# A minibinder against a DUF6318 domain-containing protein from Promicromonosporaceae

Target sequence: MVIKPARPAAMDDDGPAGAEAAARYFLELDSYMQATGDTTEWEAMSHQSCEFCAKRRDQARQIAANGDIFSGGVSSVQVVDTYVQEPTTGLWPVDLELHESATTITDDSGEAVYRNAANSHRTIVKVGRRDNQWVIVVVGHAAS

Starting design, a 66-residue minibinder: MEEFEENAGFDWFSQDKVYEILRRYRESGGDVRELSYEEMLFLLIFLDDEDRREFLRRLRELERER

Structure prediction before any mutation:
Amino acid sequence: MVIKPARPAAMDDDGPAGAEAAARYFLELDSYMQATGDTTEWEAMSHQSCEFCAKRRDQARQIAANGDIFSGGVSSVQVVDTYVQEPTTGLWPVDLELHESATTITDDSGEAVYRNAANSHRTIVKVGRRDNQWVIVVVGHAAS
Amino acid sequence: MEEFEENAGFDWFSQDKVYEILRRYRESGGDVRELSYEEMLFLLIFLDDEDRREFLRRLRELERER
Repeated sequence: MVIKPARPAAMDDDGPAGAEAAARYFLELDSYMQATGDTTEWEAMSHQSCEFCAKRRDQARQIAANGDIFSGGVSSVQVVDTYVQEPTTGLWPVDLELHESATTITDDSGEAVYRNAANSHRTIVKVGRRDNQWVIVVVGHAAS
Repeated sequence: MEEFEENAGFDWFSQDKVYEILRRYRESGGDVRELSYEEMLFLLIFLDDEDRREFLRRLRELERER
């Protein structure tokens, strides 16, 4: 059973605390999107230049189209730091540790098509504002 | 110095392609001849250890049949 994550009130802040909340919320949306095929909130928060965002959306669509079941892959986020807003781009770089539980994608007979062990990655999420809403512009590998 | 974020080594960047290849491989009945050389290399990089060993075992069986 997958429950749609609630939008956190902290995202109403237009400063670094809001950027952190947006990054966390967005990453937490992923397993919901993969498990249900509901891309609505993910797409609303995805900047068109975010290749990571598009690839995750496309996978959710493929899983739904194939009638497969995505299980696990639950993200938990530990923010390490939020850096100063980039003067050129206006983006807030949020440096975080991303923990993902084990992932399984199975077909309708219950056989696994894809498995990945639980893992952790140092991640940077660059968050911007568009029309007074947070948008995710970059999700990438953070140095060290 | 610009950061290049595309294909930054996240498992998430590779997951959709691995999933697509594995789905097609399974639909063929596990026929490795349905995969291109590049697809086989991609799987060898991204499969977990047990699945990789099984995939390699099947490749060796195909080579013996020749």

The site spanned a helical stretch of the target, from Phe52 to Asn66, and neighbouring strands bearing Leu98, Val113, Tyr114, Arg115 and His121. The binder met it with a loop around Trp12, one face of helix 2, and Asp51 on helix 4. Every structure and binding outcome here was computed rather than measured.

## Helix 2 and the loop before helix 4

The first mutant was Arg23Gln. In helix 2, the arginine formed a salt bridge with target Asp68, hydrogen-bonded to the backbone of Asn66 and lay against Val113. With glutamine, the binder was predicted to bind less avidly, and no reliable pose emerged. The shorter, neutral side chain presumably could not replace the charge pairing.

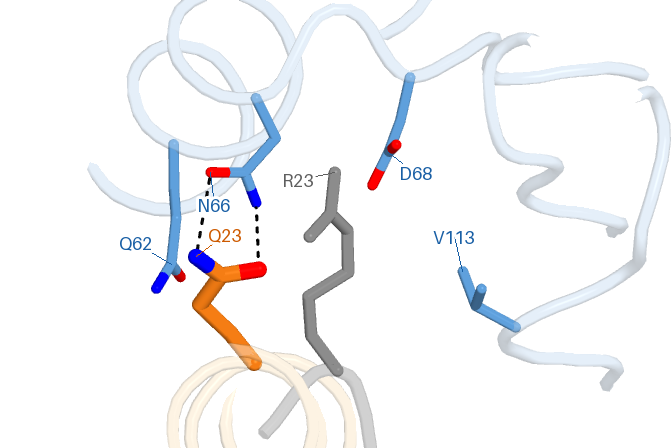
Arg23Gln near target Asn66, Asp68 and Val113, with the old side chain gray, the new one orange and target residues blue. In every panel, a dashed line is a polar contact in that particular model; the description keeps to bonds found in a majority of the models.

Tyr19Arg replaced a ring, one turn earlier, that packed against target Gln62, Ile63, Ile105 and Val113 and hydrogen-bonded to Asn66 and Asp68. Benchmarked against the working design, still the starting sequence, it ranked lower for predicted binding. Its placement was uncertain, but a flexible, charged chain probably suited this partly hydrophobic patch poorly.

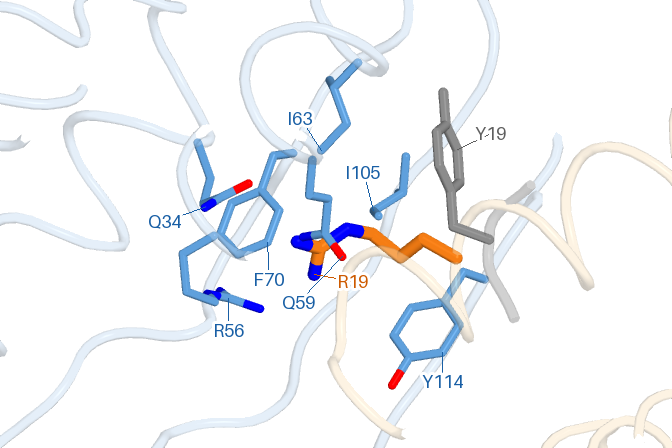
Tyr19Arg laid onto the earlier pose, near target Gln59, Ile63 and Ile105.

Asp48Gly removed a loop side chain that only grazed target Arg115. The binder's modelled hold tightened, and this became the working design. Gly48 merely brushed Arg115 and Asn116, but binder Phe13 gained packing on target Val139, and binder Asp16 a salt bridge to target Lys55. A more pliable loop may have let the binder settle differently.

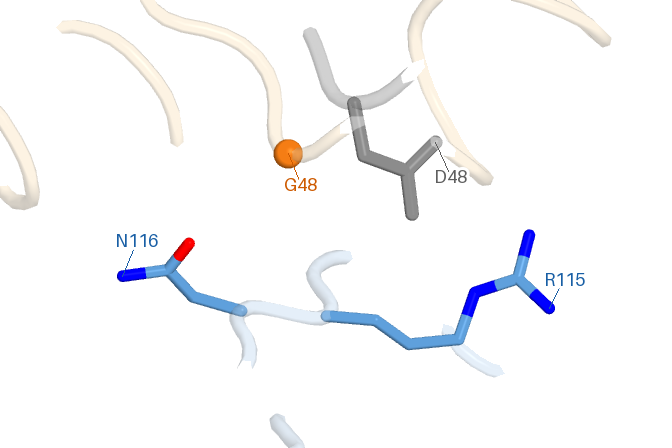
Asp48Gly beside target Arg115 and Asn116.

Glu2Arg came with Tyr19Phe. Glu2, in helix 1, scarcely reached target Tyr83, while Tyr19 still hydrogen-bonded to target Asn66 and Asp68. The pair sharply reduced predicted affinity and left no convincing pose. Phenylalanine lacks the hydroxyl for those bonds, a plausible cause, though the charge reversal could have contributed.

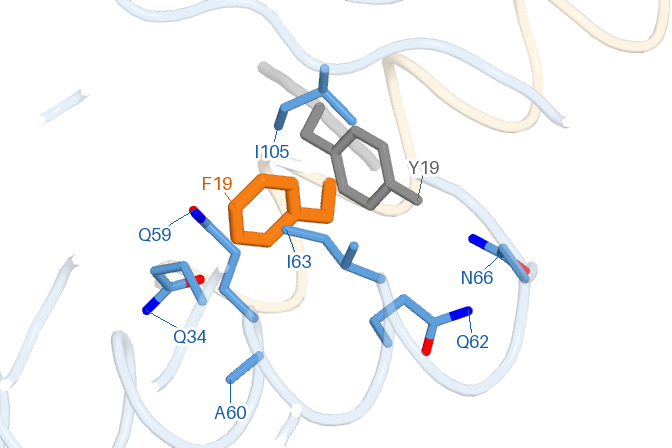
Tyr19Phe laid onto the earlier pose, near target Gln62, Ile63, Asn66 and Ile105.

## The Trp12 loop and the start of helix 2

Trp12Met was paired with Gln15Asn. The tryptophan now rested on target Phe52, Leu98 and His121, and the glutamine hydrogen-bonded to target Arg56, Gln59 and Tyr114. The mutant fell far short of the working design in the prediction, without a dependable pose. Asparagine may have been too short to reach those partners, but the two edits could not be separated.

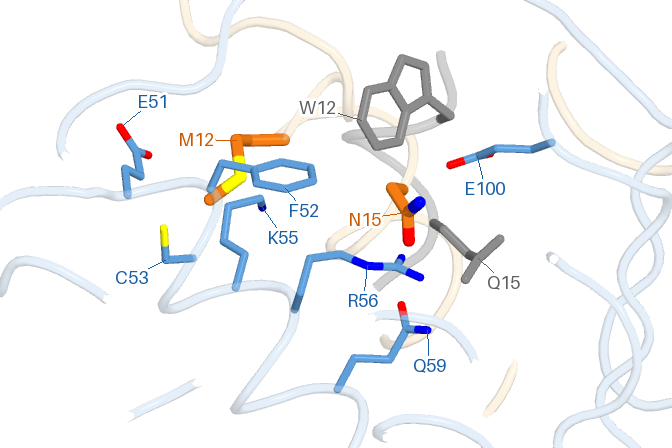
Trp12Met and Gln15Asn laid onto the earlier pose, near target Phe52, Arg56 and Gln59.

Trp12Val and Gln15Val put small branched side chains into the same hydrophobic and polar sites. This binder was expected to bind far less avidly, and could not be placed with confidence. Valine has no side-chain hydrogen bonds to offer at 15 and may have underfilled the space at 12.

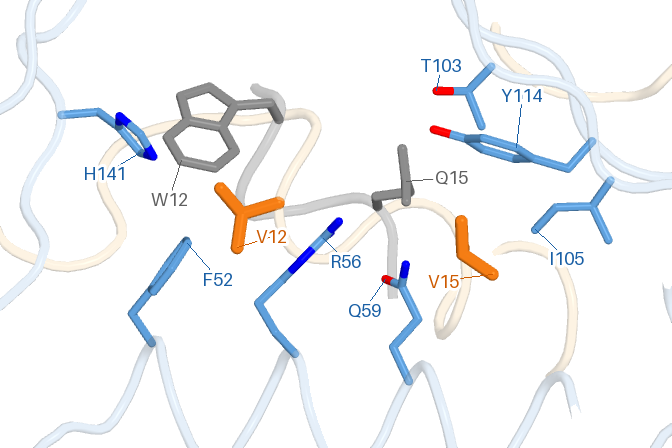
Trp12Val and Gln15Val near target Phe52, Arg56, Gln59 and Tyr114.

Gln15Ser changed only the glutamine linking target Arg56, Gln59 and Tyr114. It ranked far below the working design for predicted binding, again with no settled pose. A change at 15 was thus enough by itself, and a polar group apparently needed glutamine's reach.

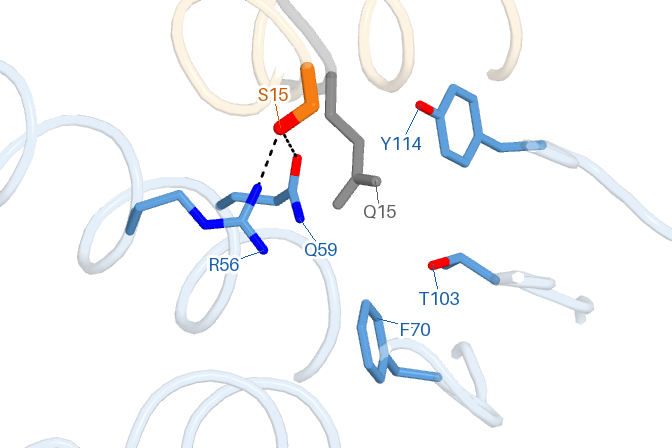
Gln15Ser among target Arg56, Gln59 and Tyr114.

Trp12Leu changed only the residue resting on target Phe52, Leu98 and His121. The computed hold tightened, and the edit was kept. The pose shifted, with Leu12 against target Phe52, Arg56 and Glu100. Binder Phe10 gained a backbone hydrogen bond to target Asn116 and binder Asp11 reached target His121 and His141, while helix 4 lost contacts with target Arg115. A more compact hydrophobe seemingly let the loop seat better.

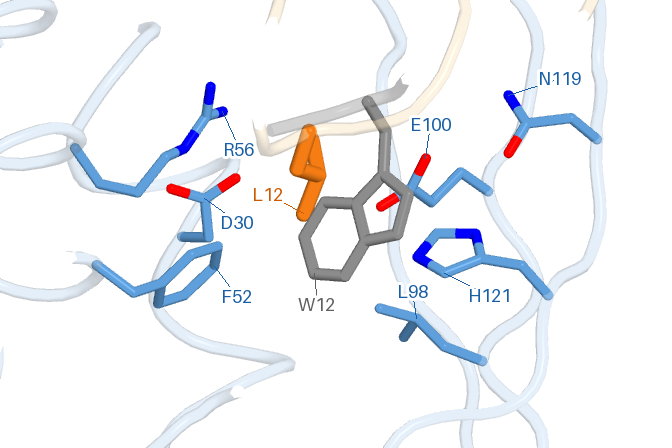
Trp12Leu near target Phe52, Arg56, Leu98 and Glu100.

Asp11Pro replaced the loop residue that now lay against target His121 and hydrogen-bonded to His141. It was strongly affinity-reducing in the model, and no trustworthy pose remained. Proline may have cost that hydrogen bond or strained the loop as it then sat.

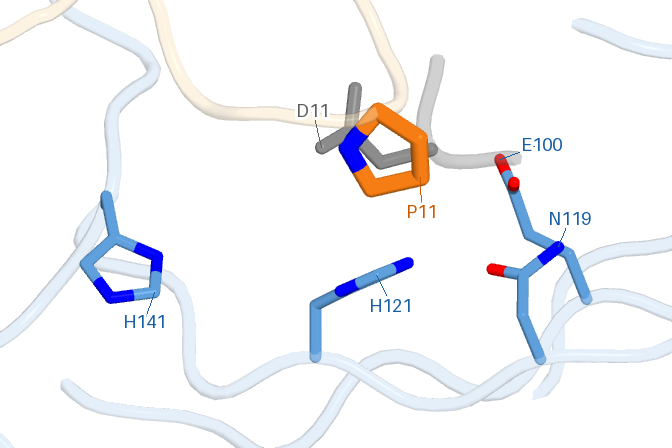
Asp11Pro near target His121 and His141.

## The binder's outer surface and the edges of the site

Ser28Ala in helix 2 and Arg60Glu in helix 4 altered residues with no lasting target contact. The mutant outperformed the working design in predicted binding and replaced it. Neither new residue engaged the target steadily. Binder Phe10, Phe13 and Glu50 gained packing on target His121, Lys55 and Arg115, respectively, while Asp11 left the histidines and Phe10 lost its backbone bond. The contacts gave no clear explanation.

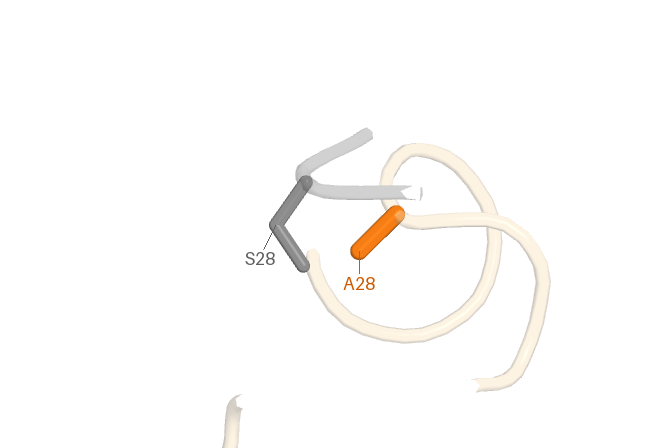
Ser28Ala, with no target residue close enough to draw.

Asp11Pro was then tried with Arg26Lys. Asp11 now hydrogen-bonded to target Asn116, and Arg26, in helix 2, formed salt bridges with target Asp107 and Glu111. The mutant was predicted to bind about as before and was not adopted. Pro11 packed on target His121, and binder Gly9 bonded to that histidine through its backbone. Lys26 lacked the salt bridges but stayed on target Val113 and bonded to the backbone of Ala112. Proline's cost seemed to depend on context, although the two edits might have offset each other.

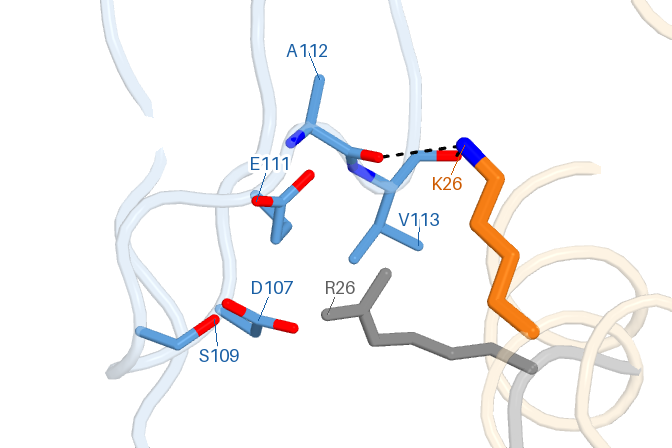
Arg26Lys near target Asp107, Glu111, Ala112 and Val113.

Phe10Lys and Gln15Leu changed a loop ring lying on target Phe52, Leu98 and His121, and the glutamine bonded to target Arg56, Gln59 and Tyr114. The mutant ranked far lower for computed binding, with its pose unresolved. Leucine could not make those hydrogen bonds, in keeping with the other Gln15 mutants; the lysine's share was unknown.

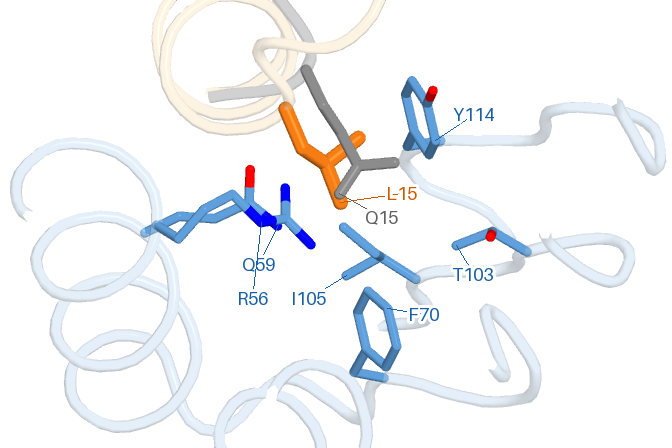
Gln15Leu laid onto the earlier pose, near target Arg56, Gln59 and Tyr114.

Asp11Gln and Arg26Gln neutralized the residue bonded to target Asn116 and the one paired with target Asp107 and Glu111. The predicted hold loosened greatly, and no firm pose was found. Since lysine had been tolerated at 26, a positive charge near those acids may have mattered, though Gln11 could also have been responsible.

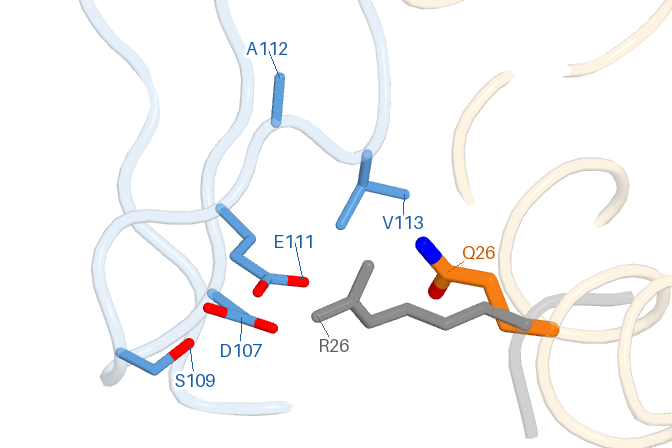
Arg26Gln laid onto the earlier pose, near target Asp107, Glu111 and Val113.

## Helix 4 and target Arg115

Glu50Tyr replaced an acid that lay along target Arg115 and formed a salt bridge with it. The edit cut modelled affinity steeply and left the binder's position in doubt. A bulky neutral ring was probably a poor substitute for the charge pair.

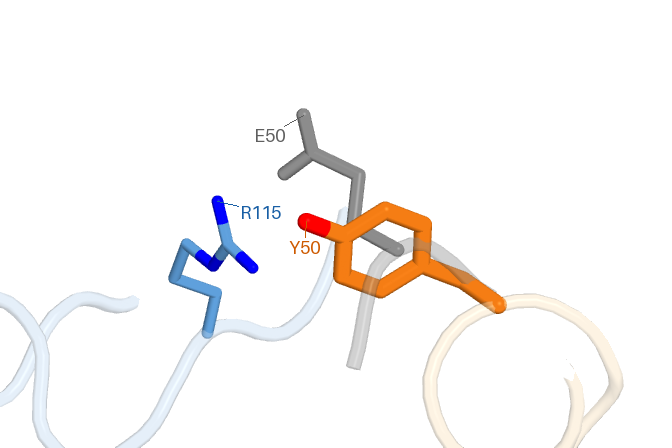
Glu50Tyr laid onto the earlier pose, beside target Arg115.

Asp51Phe replaced the adjacent acid, which again held target Arg115 through a salt bridge and a hydrogen bond to its backbone. The mutant badly underperformed the working design in predicted binding. Phe51 made no persistent contact, and binder Glu50 lost Arg115 too, while binder Phe13 traded target Lys55 for His141. The two acids appeared to anchor helix 4 together.

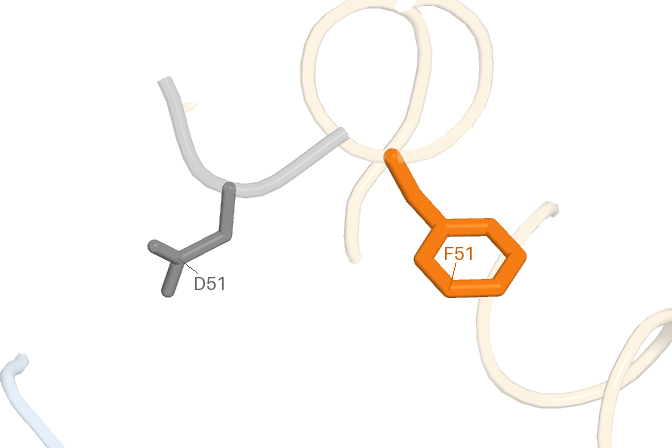
Asp51Phe, with the old binder laid onto the new pose and no target residue close enough to draw.

## The loop and its neighbours around target Phe52 and Lys55

Phe13Glu replaced a loop ring that packed against target Glu51, Phe52 and Lys55. The binder was expected to bind less avidly. Glu13 stayed on Phe52 and made a backbone hydrogen bond to Lys55, but no salt bridge. That probably did not repay the lost aromatic packing.

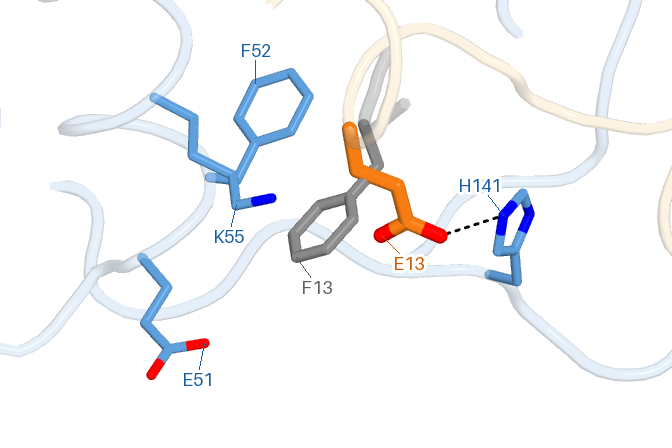
Phe13Glu near target Glu51, Phe52 and Lys55.

Glu5Ala came with Phe10Pro. Glu5, in helix 1, had no regular target contact, whereas Phe10 lay on target Phe52, Leu98 and His121. The mutant ranked higher for predicted binding and became the working design. Ala5 stayed clear of the target, and Pro10 packed on target Asn116 with a backbone hydrogen bond. Binder Asp11 regained target His121 and His141, Leu12 reached target Leu98, and Phe13 left target Lys55. Proline may have stiffened the loop in a favorable shape, but neither edit was tested alone.

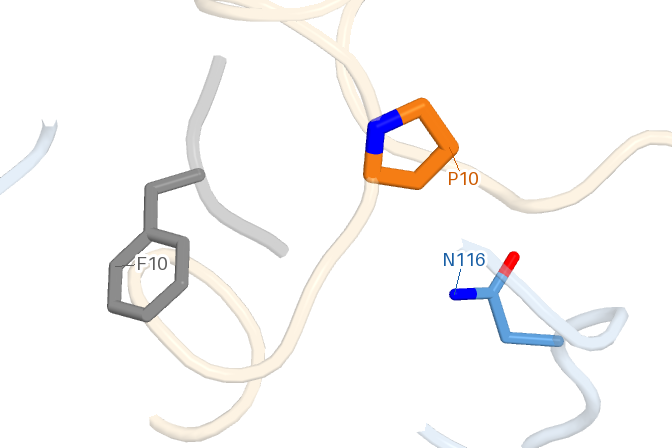
Phe10Pro beside target Asn116, with the old binder laid onto the new pose.

Asp16Ala and Asp51Met removed the acids paired with target Lys55 and Arg115, respectively. The modelled hold loosened greatly. Ala16 kept its packing and its backbone bond to target Gln59, and Met51 lay on target Tyr114 and Arg115, but both salt bridges were gone. Binder Glu20 picked up Lys55, while Pro10 lost its bond to target Asn116 and Phe13 left target Val139 and Gly140. Nonpolar contact apparently could not stand in for the charges, though neither edit could be blamed individually.

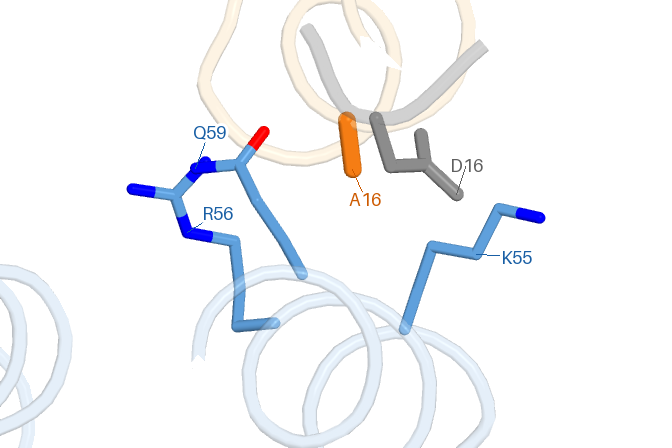
Asp16Ala near target Lys55, Arg56 and Gln59.

Phe13Glu was tried again, now that the ring sat against target Phe52, Val139, Gly140 and His141. This time it caused a large drop in predicted affinity. Glu13 touched only Phe52 and Lys55, and binder Leu12 lost target Leu98. The ring had settled into a more hydrophobic spot, which may explain the greater cost.

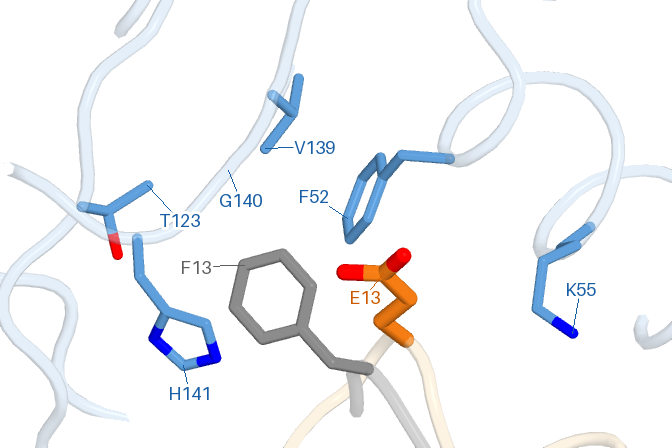
Phe13Glu near target Phe52, Lys55, Val139 and His141.

## What the target wants from a binder

The best design carried Glu5Ala, Phe10Pro, Trp12Leu, Ser28Ala, Asp48Gly and Arg60Glu. Its predicted binding was far better than that of the start, and its interface was modelled with confidence.

Final sequence: MEEFAENAGPDLFSQDKVYEILRRYREAGGDVRELSYEEMLFLLIFLGDEDRREFLRRLEELERER

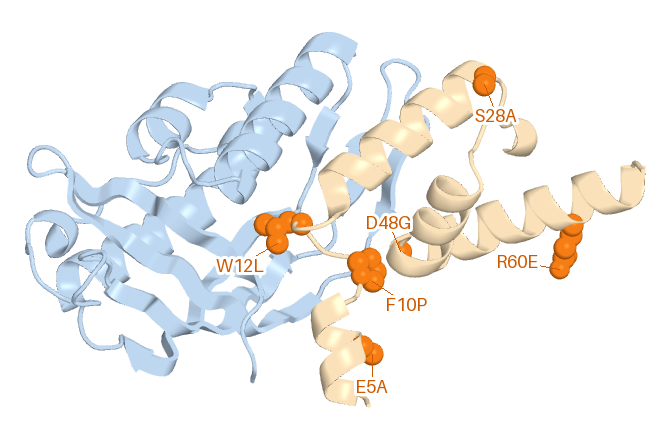
The final complex, with the target pale blue, the binder pale orange and side chains that differ from the start as orange spheres.

The predictions favored a hydrophobic loop against target Phe52, with leucine rather than tryptophan at binder position 12 and phenylalanine at 13. Proline at 10 accompanied a gain, while tolerance at 11 varied with context. Glycine at 48 helped, probably indirectly.

Along helix 2, they favored glutamine at 15 to reach target Arg56, Gln59 and Tyr114, tyrosine at 19 to combine packing with hydrogen bonds to target Asn66 and Asp68, and arginine at 23 against that same aspartate. Less certainly, they favored a positive charge at 26 near target Asp107 and Glu111, and an acid at 16 facing target Lys55. On helix 4, acids at 50 and 51 suited target Arg115.

The changes to avoid, by these predictions, were shortening Gln15 or making it nonpolar, replacing Tyr19, neutralizing Arg23, putting an acid at 13, and exchanging the helix 4 acids for bulky neutral side chains.